# Exploring residue replacements in a minibinder for azurocidin

Target, human azurocidin: IVGGRKARPRQFPFLASIQNQGRHFCGGALIHARFVMTAASCFQSQNPGVSTVVLGAYDLRRRERQSRQTFSISSMSENGYDPQQNLNDLMLLQLDREANLTSSVTILPLPLQNATVEAGTRCQVAGWGSQRSGGRLSRFPRFVNVTVTPEDQCRPNNVCTGVLTRRGGICNGDGGTPLVCEGLAHGVASFSLGPCGRGPDFFTRVALFRDWIDGVLNNPGP

Starting minibinder: MARIIFIAYSKRQLLRVLRRYGDVDVIFYDPESSGWVRFTQRGDRLEADREYYLRKVREALEAE

Computed backbone of the complex, before any changes:
């Protein structure tokens, strides 16, 4: 996160850290006790077999045995991800067991199918990503207030955002983190054009997939 | 367009998935080698990225 503030403990209890051998590489959101929503692009070059999903994390340098829950991935669901065009960059990770919901681990509500987010809507994005292009990951989650940009600077399948008065937004390691608008996960961090924080940032438009998401949640694998 | 990929962390889990589903994609993670192999099953046809693992899995499926 560029241009944001350090989050307080338990400020974003739905936030997931997706890790490879203990190293954070993407964010996500707990959307069901057994499902984390993230970006399909997170797994283009990452092995899901050595990947873990960590809920209730705050300090990436600490074990946090009282708050953290760590899971392996039992399945990955996607719907038409196109890596060449960065389209439909959305993935559901089924956890190997149900998460225990606590003050550190909560579910983020989803928008209804085809719900809209108007240009000028204020949203938040949080993550452990770098504070600048080429920088190291943040130790603690950071967050920034962002504004939905006009559609003519975006794509129909994305929600795009910028920071009105300064540079800010997503960076390396923030992929898969939710865009929260009016208490709902309207977006999933997909990509940015150019250096971090120079905008716009592109989020997958979650409302286009709500019926598909509900279908996956109602028919889990073994 | 929509698809699901299962992750198997043992040969036993892999065989259960391949026996339960006719058409399935599954990634097998071998903890001994820290490697992974993608299996694709469509009906009676089974394919994998690595011939060694494909041969071993076919033998195990036929043994039962």
């Amino acid at each position: 996160i560029v241009g944001g503030r350090k989050a307080r403990p338990r400020q974003f209890p739905f936030l997931a850290s997706i890790q490879n051998q203990g190293r954070h590489f993407c964010g996500g959101a707990l959307i069901h006790a057994r499902f984390v929503m993230t970006a399909a692009s997170c797994f283009q070059s990452q092995n899901p077999g050595v990947s873990t999903v960590v809920l209730g994390a705050y300090d990436l340098r600490r074990r946090e045995r009282q708050s953290r829950q760590t899971f392996s991935i039992s399945s990955m669901s996607e719907n038409g991800y196109d890596p060449q065009q960065n389209l439909n960059d959305l993935m559901l990770l089924q956890l190997d067991r149900e998460a225990n919901l606590t003050s550190s681990v909560t579910i983020l509500p989803l928008p209804l199918q085809n719900a809209t987010v108007e240009a000028g809507t204020r949203c938040q994005v949080a993550g452990w990503g770098s504070q600048r292009s080429g920088g190291r990951l943040s130790r603690f989650p950071r967050f920034v207030n962002v504004t939905v940009t006009p559609e003519d600077q975006c794509r129909p399948n994305n929600v795009c955002t910028g920071v009105l008065t300064r540079r800010g937004g997503i960076c390396n390691g923030d992929g898969g983190t939710p865009l929260v608008c009016e208490g709902l996960a309207h977006g999933v961090a997909s990509f940015s054009l150019g250096p971090c924080g120079r905008g716009p940032d592109f989020f997958t438009r979650v409302a286009l997939f709500r019926d598909w998401i509900d279908g996956v949640l109602n028919n889990p694998g073994p | 367009m929509a698809r699901i990929i299962f992750i198997a962390y043992s040969k036993r889990q892999l065989l259960r998935v391949l026996r339960r589903y006719g058409d399935v994609d599954v990634i097998f993670y071998d903890p001994e080698s820290s490697g992974w192999v993608r299996f694709t099953q469509r009906g009676d046809r089974l394919e994998a990225d690595r011939e060694y693992y494909l041969r071993k899995v076919r033998e195990a499926l036929e043994a039962e």

All structures here were modeled, and every effect on binding is a prediction, not a measurement.

## 1. I4->Q and I7->T

In the binder's first strand, I4 rested against target S75, while I7 touched target P48, I73 and S74 and shared a backbone hydrogen bond with S74. With I4->Q and I7->T, predicted binding was greatly diminished, and the starting design remained the incumbent.

The candidate could not be placed reliably on the target. Losing hydrophobic surface may have hurt, but neither replacement could be blamed alone.

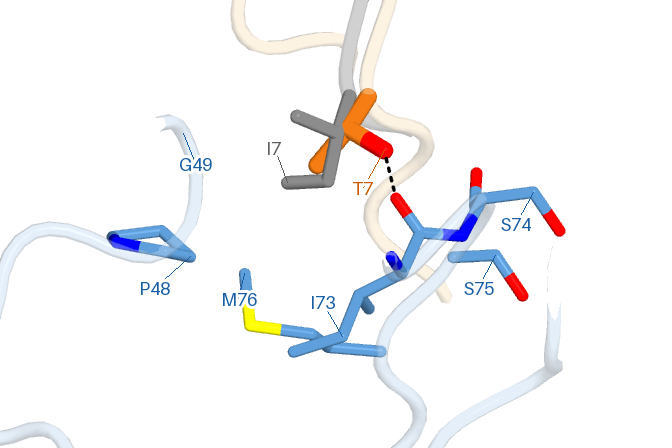
I7->T near target P48 and I73 to M76, with the old side chain gray, the new one orange and target residues blue. In every panel, a dashed line is a polar contact in that particular model; the text follows the consensus of the predictions, so the two can differ.

## 2. Y9->R

The binder's loop residue Y9 lay against target G49, S72 and I73 and hydrogen-bonded to the I73 backbone. Benchmarked against the incumbent, the Y9->R candidate ranked lower for predicted binding and was dropped.

No dependable bound arrangement emerged. Flexible, charged arginine was probably a poor substitute for a flat ring tipped with a hydroxyl.

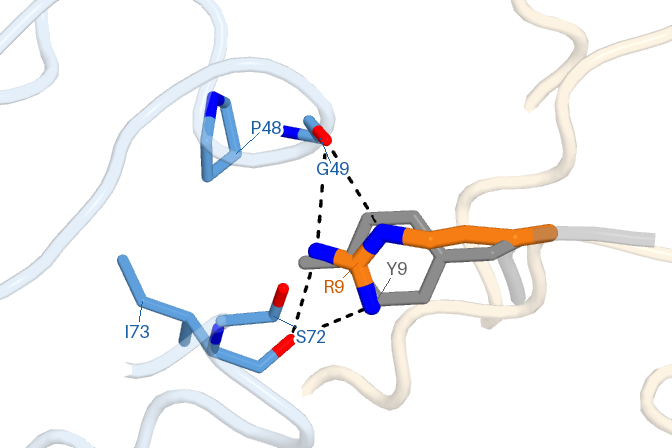
Y9->R beside target G49, S72 and I73.

## 3. W36->L

The binder was changed by W36->L, in its third strand, where tryptophan had touched target N47 and P48. Essentially no net effect on binding was predicted, so the incumbent stayed.

Leucine reached only N47, and the first strand lost some packing against target S74, S75 and E78. The large ring appeared dispensable.

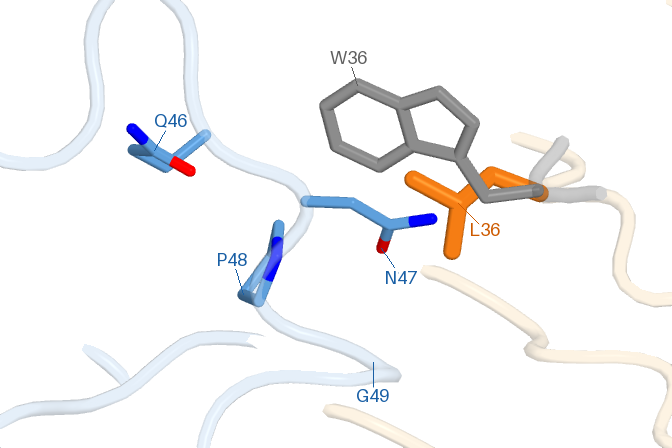
W36->L beside target N47 and P48.

## 4. I4->R and F6->W

Binder I4 and F6, in the first strand, both touched target S75, and F6 also met target G221 and P222. With I4->R and F6->W, predicted binding was enhanced, and this candidate became the incumbent.

R4 hydrogen-bonded to target S75 and Q94 and to the backbones of N219 and P220. W6 kept the old ring's contacts and added Q94, although binder I5 and I7 lost packing against target M76 and S74, respectively. A long hydrogen-bond donor and a broader ring plausibly suited this partly polar patch, but their contributions were not separated.

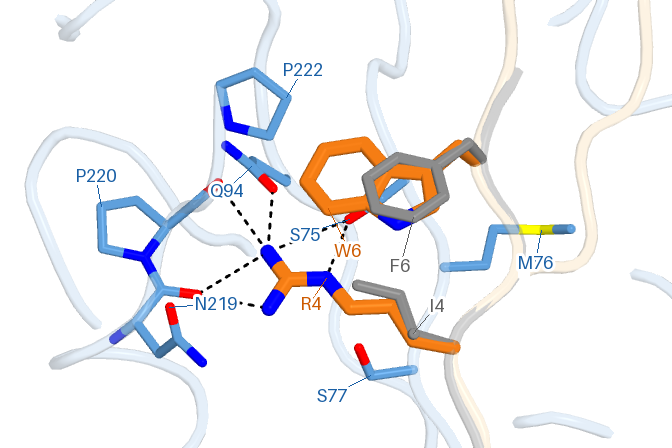
I4->R and F6->W among target S75, Q94, N219, P220 and P222.

## 5. M1->G

At the binder's N-terminus, M1 formed a backbone hydrogen bond with target G80. Compared with the incumbent, the M1->G candidate ranked slightly higher for predicted binding and was carried forward.

Glycine kept that bond, which needs no side chain. The contacts did not explain the small gain.

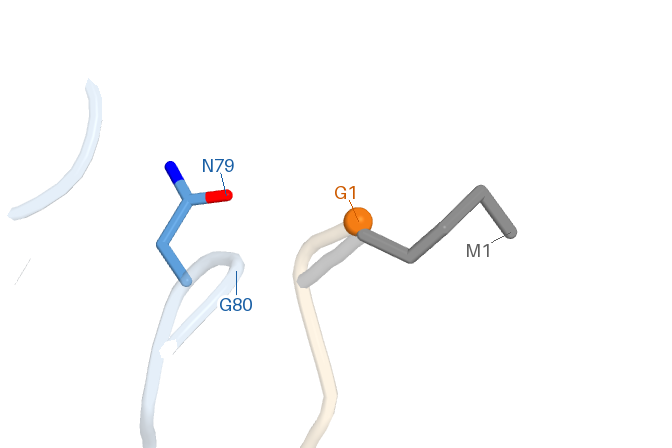
M1->G beside target N79 and G80.

## 6. I7->L

The replacement I7->L altered a first-strand residue that now nestled against target P48, I73 and M76 and bonded to the S74 backbone. Modeled binding was about the same, and isoleucine was retained.

Leucine preserved the backbone bond and the contacts with target P48 and M76, trading I73 for S74 and S75. Elsewhere, binder R4 and W36 lost hydrogen bonds to target P220 and N47, respectively. A similarly sized hydrophobic side chain seemed acceptable here.

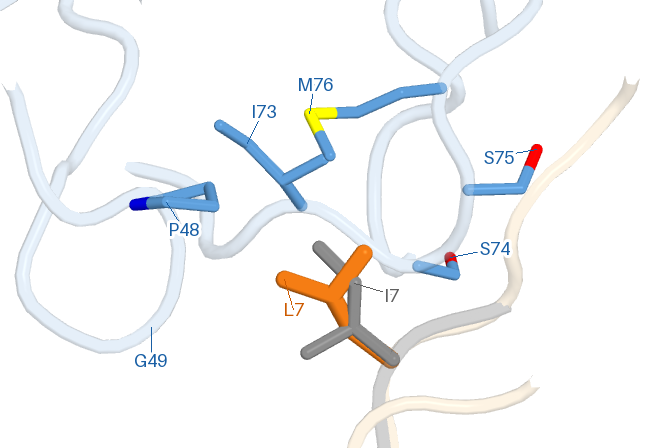
I7->L among target P48 and I73 to M76.

## 7. Y9->W

Binder Y9 covered target G49, S72 and I73 from its loop and bonded to the I73 backbone. In the Y9->W mutant, predicted binding was sharply diminished, so tyrosine stayed.

Tryptophan touched the same residues plus target S74, but bonded to the G49 backbone instead. Binder R4 also shifted, exchanging hydrogen bonds with target S75, Q94 and P220 for ones with S77 and the V216 backbone. The lost I73 bond and this rearrangement may have outweighed the extra packing.

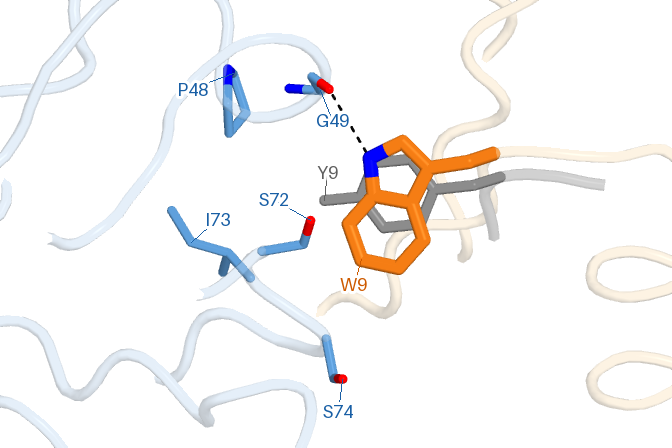
Y9->W beside target G49, S72, I73 and S74.

## 8. R3->I

In the binder's first strand, R3 engaged target E78 through a backbone hydrogen bond, packing and a salt bridge. Set against the incumbent, the R3->I candidate ranked slightly lower for computed binding and was not kept.

Only the backbone bond survived, and binder W36 lost contact with target N47. A positive charge opposite the glutamate probably helped.

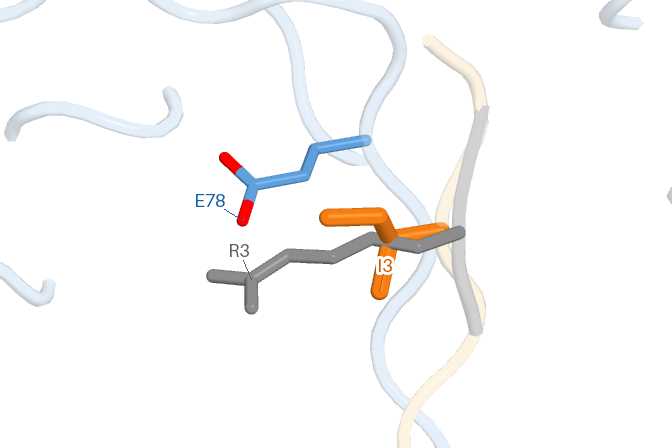
R3->I opposite target E78.

## 9. W36->V

The binder's third strand was changed by W36->V, removing a ring that touched target N47 and P48 and hydrogen-bonded to N47. A large impairment of predicted binding followed, and the incumbent stood.

Valine made no lasting target contact, while binder Y21 gained one with target G221. Since leucine had been tolerated, losing the ring did not readily explain so large a drop.

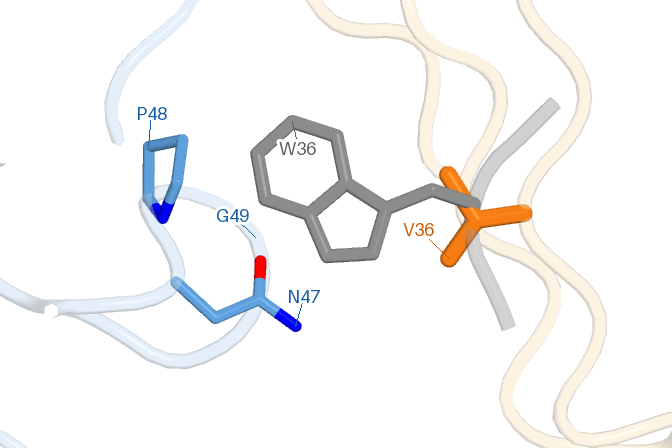
W36->V near target N47, P48 and G49.

## 10. I7->R and Y9->L

Binder I7 sat against target P48, I73 and M76, and Y9, in the adjoining loop, against target G49, S72 and I73. With I7->R and Y9->L, modeled binding was greatly diminished, and both were discarded.

The candidate's position on the target was uncertain. Putting a charge in a hydrophobic patch or removing tyrosine's hydrogen bond could each have contributed.

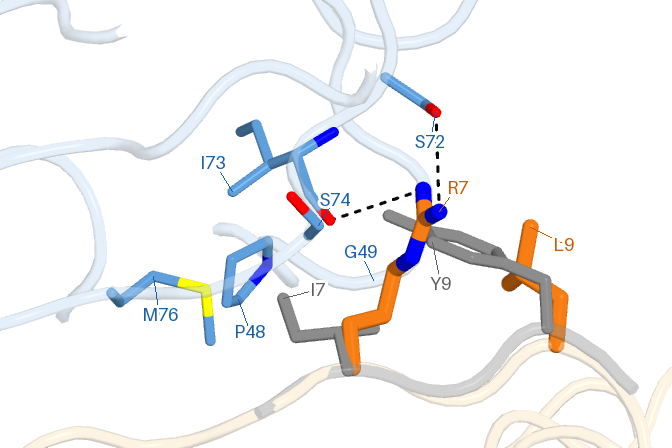
I7->R and Y9->L near target P48, G49, S72, I73 and M76.

## 11. Y9->Q

The binder's loop tyrosine combined packing against target G49, S72 and I73 with a bond to the I73 backbone. Benchmarked against the incumbent, the Y9->Q candidate ranked lower for predicted binding and was set aside.

Glutamine bonded to the target's G49 backbone but lost the packing, and binder W36 lost its bond to target N47 and its contact with P48. Polarity alone apparently could not replace tyrosine's shape and reach.

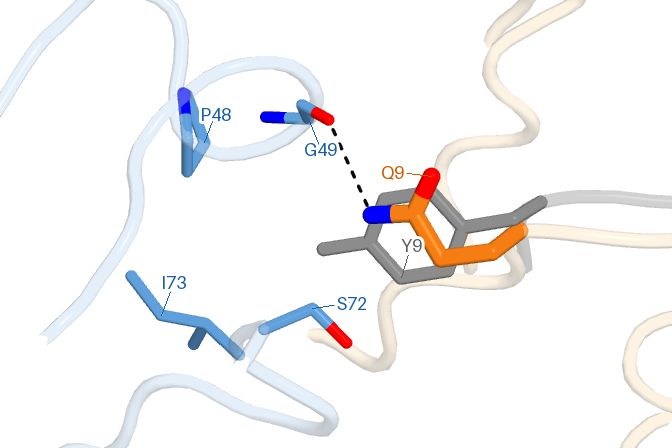
Y9->Q beside target G49, S72 and I73.

## 12. Y21->M

The replacement Y21->M changed a binder loop residue that leaned on target P222. An enhancement of binding was predicted, making this candidate the incumbent.

Methionine still touched P222, while binder R4 lost its bond to the target's P220 backbone. A flexible, nonpolar chain may have fitted the proline better, though the contacts showed no clear cause.

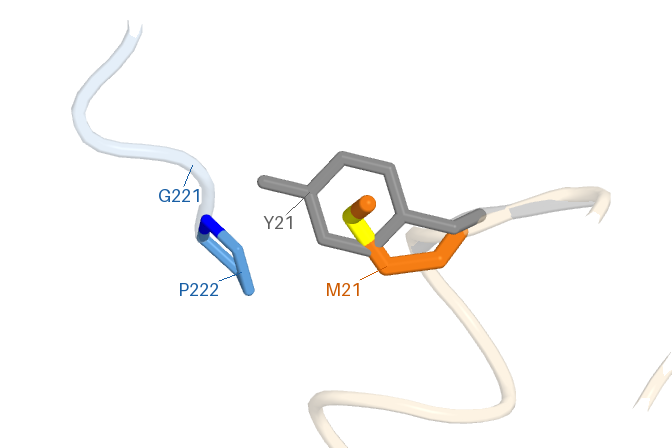
Y21->M beside target G221 and P222.

## 13. W36->T

In the binder's third strand, W36 now lay against target N47, P48 and G49 and hydrogen-bonded to N47. In the W36->T mutant, predicted binding was enhanced, and it took over as incumbent.

Threonine only grazed N47, so contacts did not explain the gain. A small, polar, strand-favoring residue may have suited an exposed site better than the similarly shaped but nonpolar valine, although the two were tried on different incumbents.

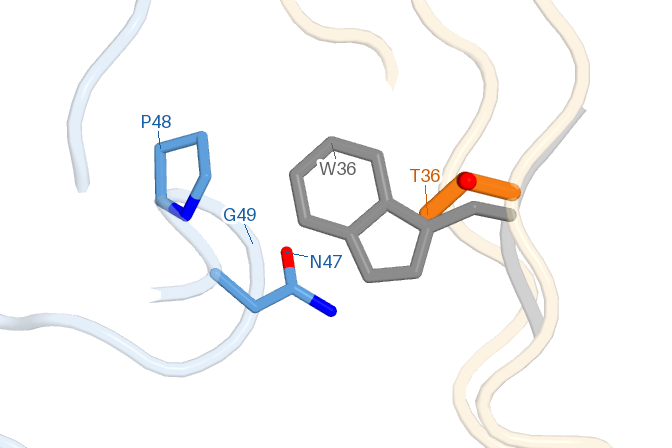
W36->T near target N47, P48 and G49.

## 14. R3->Q

Binder R3 still paired its strand backbone with target E78, lay against it and formed a salt bridge. Relative to the incumbent, the R3->Q candidate ranked lower for modeled binding, so arginine remained.

Glutamine kept the backbone bond and packing, but offered a neutral hydrogen bond in place of the salt bridge. As with isoleucine, the missing charge was the likely cost.

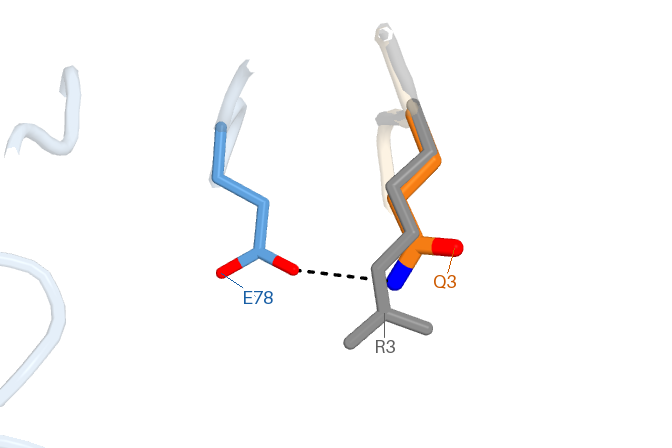
R3->Q opposite target E78.

## 15. W6->Q and T36->S

The binder was changed by W6->Q and T36->S. Its first-strand W6 had spanned target S75, Q94 and P220 to P222, whereas third-strand T36 scarcely reached target N47. Impaired binding was predicted, and neither replacement was kept.

Q6 merely brushed target S74, S75, G221 and P222, and S36 had no persistent target contact. Binder R4 lost its hydrogen bonds to target S75 and Q94, resting against S75 instead, and binder R20 lost contact with target P222. Removing the broad ring seemed the likelier cause, but was not tested alone.

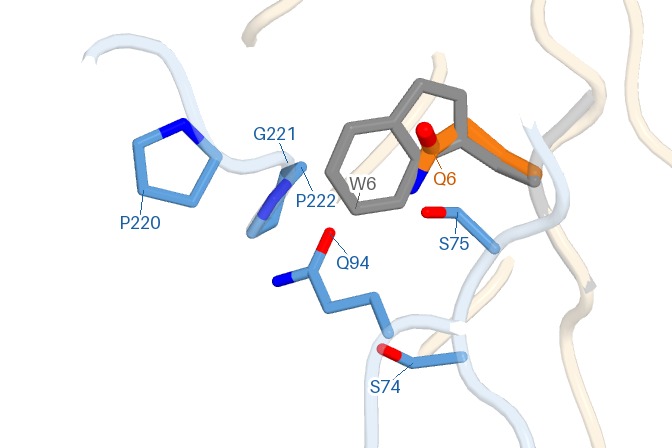
W6->Q among target S75, Q94 and P220 to P222.

## The resulting design and what azurocidin wants

Candidate 13 was the best overall, carrying M1->G, I4->R, F6->W, Y21->M and W36->T. It ranked far above the starting design for predicted binding, with a confidently modeled interface.

Final sequence: GARRIWIAYSKRQLLRVLRRMGDVDVIFYDPESSGTVRFTQRGDRLEADREYYLRKVREALEAE

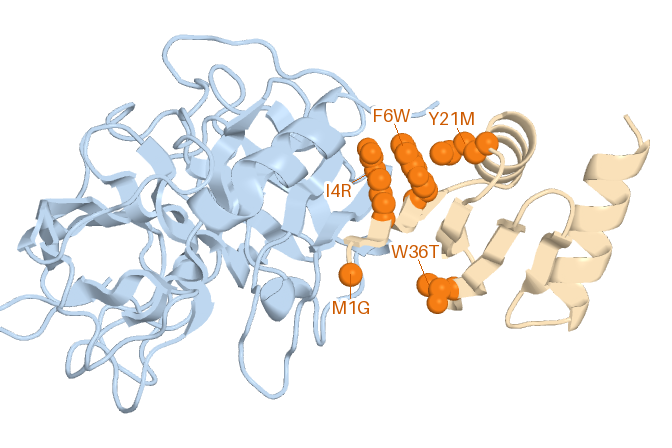
The final complex, with azurocidin pale blue, the binder pale orange and side chains that differ from the start as orange spheres.

The predictions favored a binder whose first strand and N-terminus paired with the target backbone at S74, M76, E78 and G80. Along that strand, they favored a positive charge at position 3 facing target E78, and a medium-sized hydrophobic residue at 7 against target P48 and M76. Arginine at 4 and tryptophan at 6 were favored as a pair, linking target S75 and Q94 to the target's C-terminal tail.

Beyond the strand, the preferred binder residues were tyrosine at 9, bonded to the target's I73 backbone, and methionine at 21, which joined binder R20 against target P222. Binder Y29 touched target G49 and V50 but was never varied. Threonine at 36 and, slightly, glycine at 1 helped predicted binding without adding contacts of their own.

The predictions argued against replacing binder Y9, neutralizing R3 or putting valine at 36. Polar or charged residues at 7 and glutamine at 6 also looked unfavorable, though that evidence came only from paired replacements.